# A nanobody against a Pseudomonas ABM domain-containing protein

The target was an ABM domain-containing protein from Pseudomonas, and the sequence used may represent a single domain of it. The binder was a nanobody (VHH). All structures and binding outcomes described here were predicted by computation, not measured.

Target sequence: MSSTASNSIRIRAAQGRADELGEHLNQLLATLRQAPGCLGYELRRDHLDPQRWSVHGQWRSAAEMQAHFNLPAAQGFIDLLARRLACALDFDH

Starting nanobody: QLQLVESGGGLVQAGGSMRLSCAASRNVDILWVGWHRQAPGKQRELVAKILGDVPSYADSVKGRFTISRDNTKNTVYLQMNSLKVEDTAVYYCAAVLRRRWAMYWGQGTQVTVSS

Predicted complex (target, then binder):
Amino acid sequence: MSSTASNSIRIRAAQGRADELGEHLNQLLATLRQAPGCLGYELRRDHLDPQRWSVHGQWRSAAEMQAHFNLPAAQGFIDLLARRLACALDFDH
Amino acid sequence: QLQLVESGGGLVQAGGSMRLSCAASRNVDILWVGWHRQAPGKQRELVAKILGDVPSYADSVKGRFTISRDNTKNTVYLQMNSLKVEDTAVYYCAAVLRRRWAMYWGQGTQVTVSS
């Protein structure tokens, strides 16, 4: 039986920057998909609120997912805030 | 509401040193803290940060600047040594809290390096 783990993140774009945020998210996820234990990342734009993006990741184990979010993912997502491409992130678990 | 207040800026001669301070208005669990700067006509750039107790620096300041924090005082410091005229900028403190991932910014403090 699978002991895989998943994560979900909703990201609110800064005013007028939703398209640019999507471009940067694609670049970030290309790097993050290479992390040990990553089975994949999906990026979707909210069809009801185009200022929002969501990211869904699948992981071989919870331990590998947690190690990933200690530093590399935190750095990448915080950079979106620091560059004012995003104004908030919500983690769904 | 978390507030960040910078202090310590001013006028300094090239080659000199200066320490900036950033005080948080209350005791909160900070995940990330950093210093950015914005020179006239330039984009704001990250200079130094601490994430998970690990500091890192922009290449332009490595070896000259040191970021540190004192959690008992809710204060972050930027020690700037061997200052150059190109370090002239408004310096901003910023933080991300562990519980809520949004960026909180200070008001900025001017650093002017004269030759």

Residues are numbered sequentially along each chain, without regard to antibody conventions.

The starting nanobody lay against a largely hydrophobic helical surface and a neighboring strand. From CDR3, Trp101 nestled among the target's Ala74, Phe77, Ile78, Leu89 and Phe91 and made a main-chain hydrogen bond with Leu89, while Met103 covered target Leu81 and Ala82. From CDR1, Leu31 and Trp32 rested on target Ile78. From CDR2, Leu51 met target Leu71 and Gln75, and Lys49 hydrogen-bonded to that glutamine. Framework Arg44 stood near another positive charge, the target's Arg84.

Each round edited the best design so far, called the reference, and was compared with it.

## Round 1: Leucine in place of Trp32, isoleucine in place of Leu51

With leucine in place of Trp32 and isoleucine in place of Leu51, predicted binding was weaker. The original residues had covered target Ile78, Leu71 and Gln75, but the variant could not be placed reliably. A smaller side chain at 32 or branching nearer the backbone at 51 may have loosened the fit. Their effects could not be separated, and neither edit was kept.

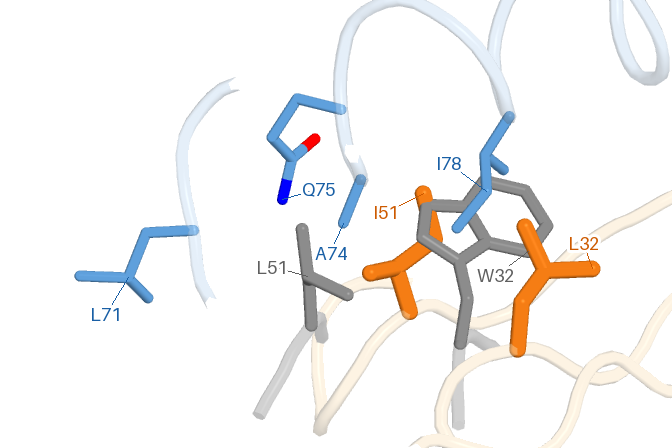
Leucine in place of Trp32 and isoleucine in place of Leu51, with old side chains gray, new ones orange, and target Leu71, Ala74, Gln75 and Ile78 blue. These views use one predicted model apiece and draw its polar contacts as dashes; a bond that most other predictions lack is treated as absent in the text.

## Round 2: Glutamate in place of Ala102

Glutamate in place of Ala102, in CDR3, left predicted binding about the same. Alanine had only grazed target Leu81 and Cys87, whereas glutamate reached target Ala88. The cost of bringing a charge to a nonpolar surface may have offset the added contact. The reference kept alanine.

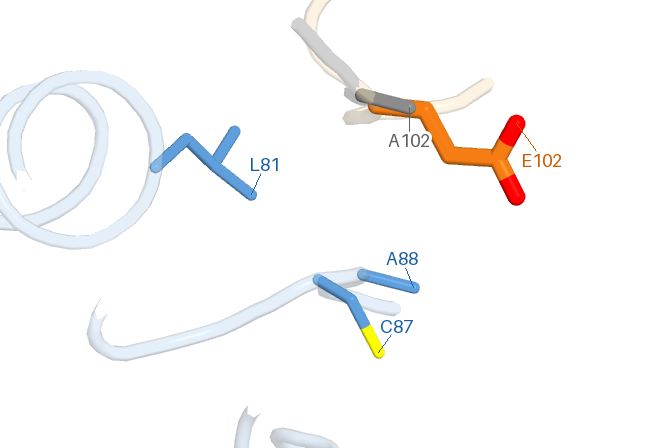
Glutamate in place of Ala102, beside target Leu81, Cys87 and Ala88.

## Round 3: Tyrosine in place of Lys49

Tyrosine in place of Lys49 came out roughly level in the prediction and was not adopted. The CDR2 hydrogen bond to target Gln75 gave way to a glancing contact. That bond was probably worth little, as is common where water competes for polar groups.

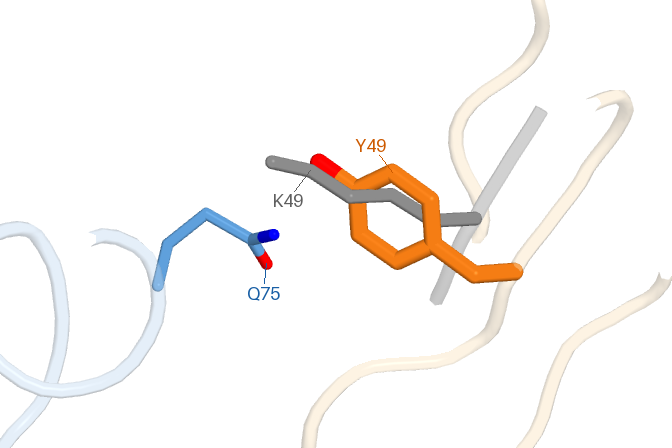
Tyrosine in place of Lys49, with target Gln75.

## Round 4: Glutamine in place of Trp101

Glutamine in place of Trp101 was predicted to destabilize the complex and was set aside. The indole had bridged the target's helix and strand, from Phe77 and Ile78 to Leu89 and Phe91. No dependable arrangement emerged with glutamine, which was presumably too small and polar for that site.

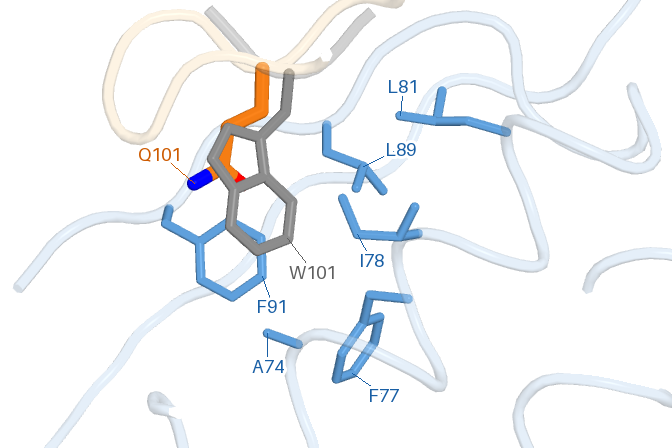
Glutamine in place of Trp101, among target Ala74, Phe77, Ile78, Leu81, Leu89 and Phe91.

## Round 5: Glycine in place of Arg100

Glycine in place of Arg100 brought a predicted loss, so arginine stayed. This CDR3 residue had made no persistent contact with the target, and the variant's placement was uncertain, leaving the result unexplained by contacts. Glycine may have made the backbone beside the binder's Trp101 too mobile.

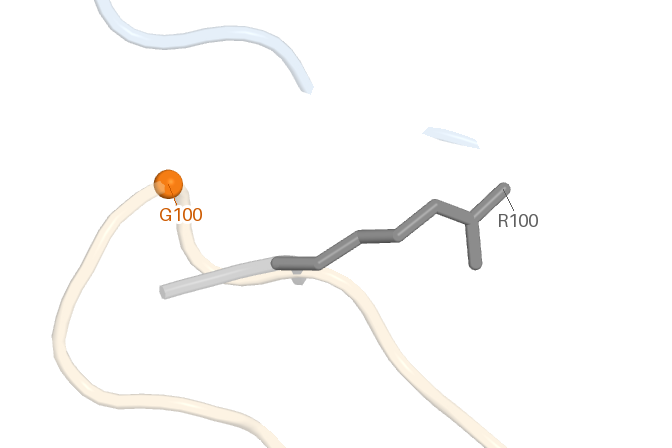
Glycine in place of Arg100, with no target residue near enough to show.

## Round 6: Tyrosine in place of Trp32, leucine in place of Gly52

Tyrosine in place of Trp32, together with leucine in place of Gly52, made predicted binding stronger. Tyrosine preserved the CDR1 contact with target Ile78. In CDR2, where glycine had made no lasting contact, leucine settled against target Asn70 and Leu71, extending the covered surface. This round alone could not apportion the credit, and both edits entered the reference.

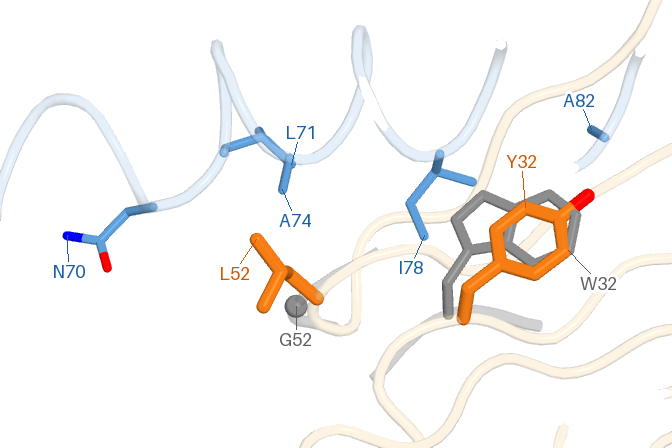
Tyrosine in place of Trp32 and leucine in place of Gly52, with target Asn70, Leu71, Ala74, Ile78 and Ala82.

## Round 7: Tyrosine in place of Val96

Tyrosine in place of Val96 came out far behind in the prediction and was discarded. In the reference, this CDR3 valine sat against target Ile78 and Leu81. The variant had no well-defined position on the target, perhaps because a space suited to valine could not hold an aromatic ring.

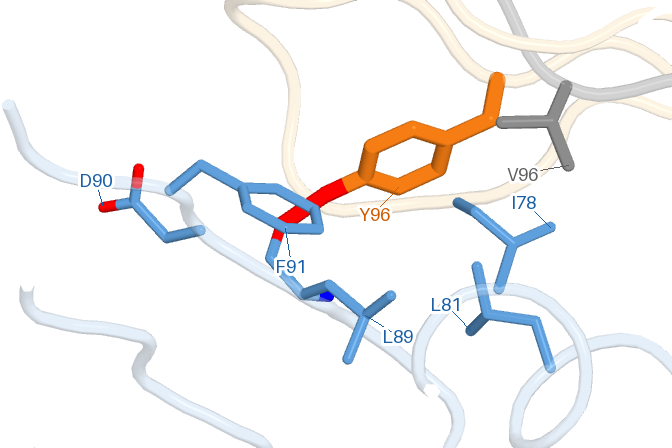
Tyrosine in place of Val96, with target Ile78, Leu81, Leu89, Asp90 and Phe91.

## Round 8: Phenylalanine in place of Leu31

The predicted effect of phenylalanine in place of Leu31 was strongly negative, and leucine remained. By now it only brushed target Ile78, so lost contact hardly explained the result. The new complex could not be modelled with confidence; the rigid ring may have disturbed the shape of CDR1.

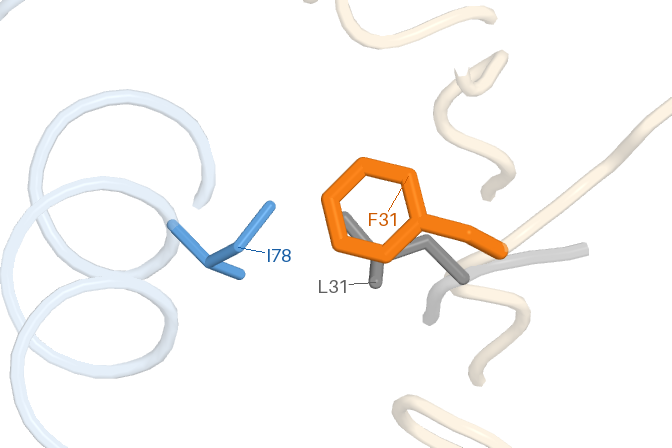
Phenylalanine in place of Leu31, near target Ile78.

## Round 9: Tryptophan in place of Tyr32

Restoring tryptophan in place of Tyr32 weakened predicted binding. Either ring lay against target Ile78, but with tryptophan the binder's Val96 lost its own contact with that residue. The smaller tyrosine seemingly let CDR1 and CDR3 share the isoleucine. This reversal isolated a benefit of Tyr32, which was retained.

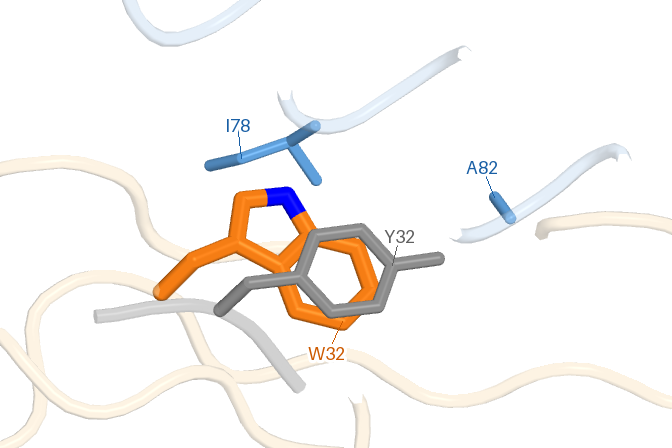
Tryptophan in place of Tyr32, with target Ile78 and Ala82.

## Round 10: Phenylalanine in place of Trp101

Phenylalanine in place of Trp101 caused a large predicted loss and was rejected. Tryptophan had spanned target Ala74, Phe77, Ile78, Leu89 and Phe91, whereas the variant found no convincing binding geometry. Taken with the glutamine result, this suggested that the site needed the size and shape of an indole, beyond aromatic character alone.

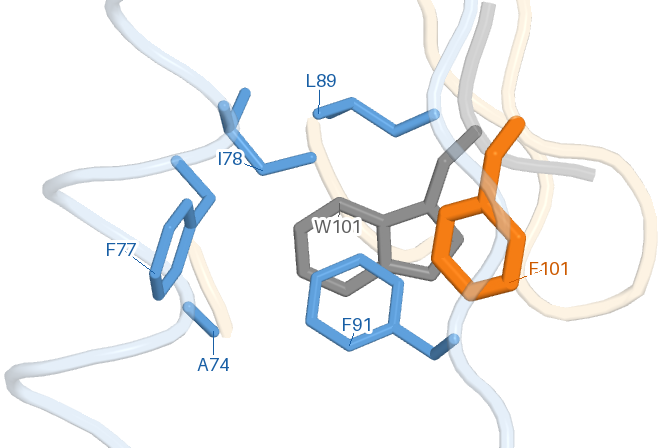
Phenylalanine in place of Trp101, among target Ala74, Phe77, Ile78, Leu89 and Phe91.

## Round 11: Leucine in place of Met103

Leucine in place of Met103 was predicted to destabilize the complex greatly, so methionine stayed. It had lain across target Leu81 and Ala82, and no trustworthy contacts could be assigned to its replacement. Both side chains are hydrophobic, but the flexible, unbranched methionine may have followed a contour that the forked leucine could not.

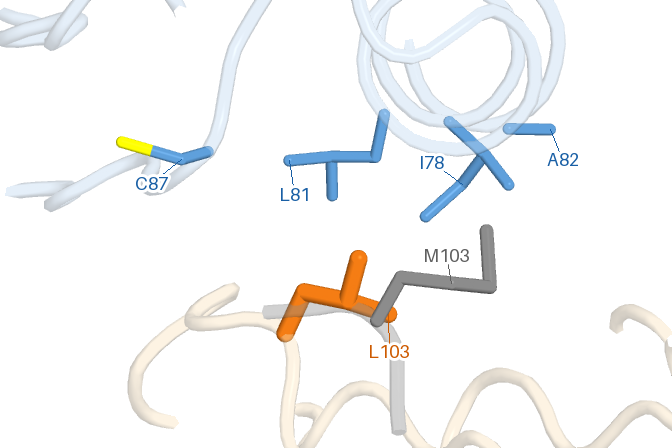
Leucine in place of Met103, with target Ile78, Leu81, Ala82 and Cys87.

## Round 12: Isoleucine in place of Ala102

Isoleucine in place of Ala102 gave a predicted gain and joined the reference. Marginal contacts with target Leu81 and Cys87 were exchanged for packing against Ala88 on the target's strand. Glutamate had reached the same residue without benefit, so the advantage probably lay in covering it with a nonpolar side chain.

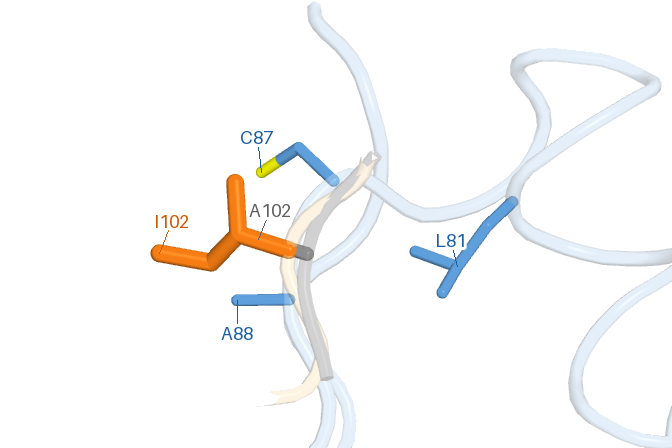
Isoleucine in place of Ala102, beside target Leu81, Cys87 and Ala88.

## Round 13: Glycine in place of Leu97

Glycine in place of Leu97 came out ahead in the prediction and was carried forward. Neither residue engaged the target steadily, but farther along CDR3, Arg100 now leaned on target Asp90 and formed a salt bridge with it. Glycine permits backbone angles that other residues disfavor, and may have let the loop bring these charges together.

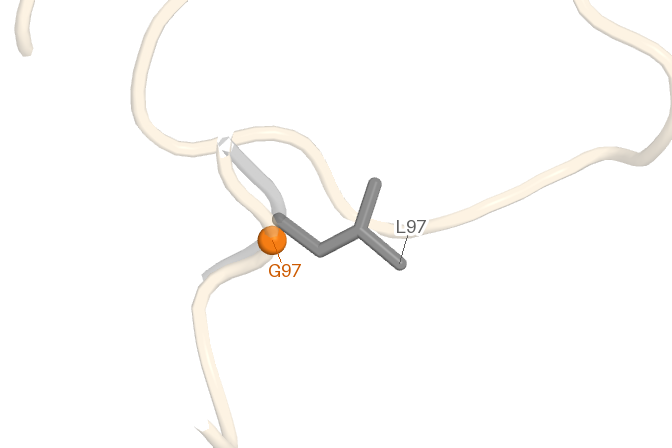
Glycine in place of Leu97, with no target residue close enough to draw.

## Round 14: Tryptophan in place of Val96

With tryptophan in place of Val96, predicted binding was much weaker, and the edit was dropped. Valine had fitted against target Ile78 and Leu81, while the variant's orientation was left in doubt. As with tyrosine here, excess bulk was the likely cause.

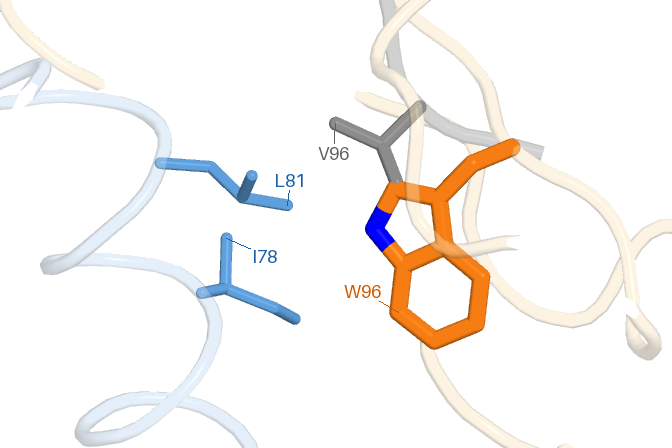
Tryptophan in place of Val96, with target Ile78 and Leu81.

## Round 15: Glycine in place of Leu52

Returning to glycine in place of Leu52 had a negative predicted effect. Its contacts with target Asn70 and Leu71 disappeared, binder Val54 parted from target Leu71, and binder Val96 from target Ile78. Leucine was kept, having shown a benefit of its own that appeared to include seating other parts of the interface.

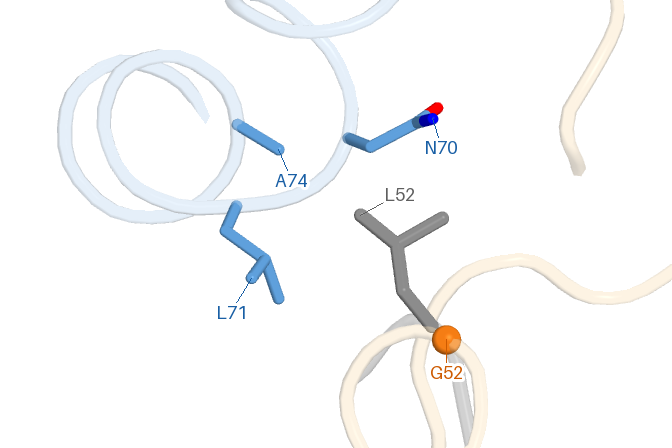
Glycine in place of Leu52, with target Asn70, Leu71 and Ala74.

## Round 16: Histidine in place of Leu51

Histidine in place of Leu51 produced a large predicted loss, and the reference stood. The CDR2 side chain still met target Ala74 and Gln75 but traded target Leu71 for Ile78, and the binder's Arg100 no longer packed against target Asp90. The more polar ring may have suited this patch poorly and shifted the nanobody.

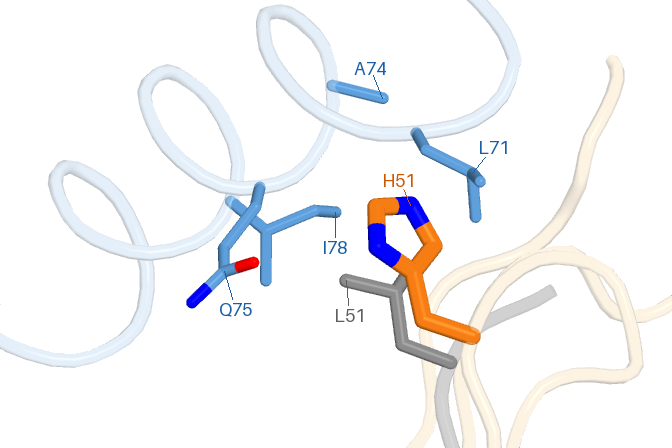
Histidine in place of Leu51, with target Leu71, Ala74, Gln75 and Ile78.

## The final design

The best design was the reference established in round 13. It carried tyrosine in place of Trp32, leucine in place of Gly52, glycine in place of Leu97 and isoleucine in place of Ala102. Its predicted binding was far stronger than that of the starting nanobody, although confidence in the modelled interface was only moderate.

Final nanobody: QLQLVESGGGLVQAGGSMRLSCAASRNVDILYVGWHRQAPGKQRELVAKILLDVPSYADSVKGRFTISRDNTKNTVYLQMNSLKVEDTAVYYCAAVGRRRWIMYWGQGTQVTVSS

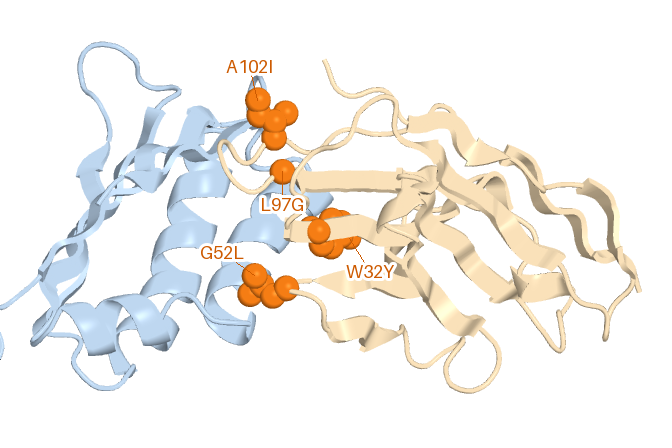
The final complex, with the target pale blue, the binder pale orange and the side chains that differ from the start as orange spheres.

## What this target wants from a binder

The predictions favored closely fitted hydrophobic coverage of the target's helical surface and adjoining strand. In CDR3, this meant the full indole of Trp101 between helix and strand, compact Val96 against target Ile78 and Leu81, nonpolar Ile102 on target Ala88, and pliable Met103 over target Leu81 and Ala82. In the other loops, they favored Tyr32 on target Ile78 and leucines at 51 and 52, which joined Val54 around target Leu71.

Among polar contacts, the salt bridge from binder Arg100 to target Asp90 accompanied a predicted gain when glycine occupied position 97, whereas the hydrogen bond from binder Lys49 appeared dispensable. The like charges of binder Arg44 and target Arg84 remained close, and their effect was untested.

The predictions disfavored large rings at binder positions 31 and 96, histidine at 51, glycine at 52 or 100, smaller substitutes for Trp101, and leucine at 103. Even conservative exchanges brought large predicted losses, so side-chain shape appeared to matter as well as hydrophobicity.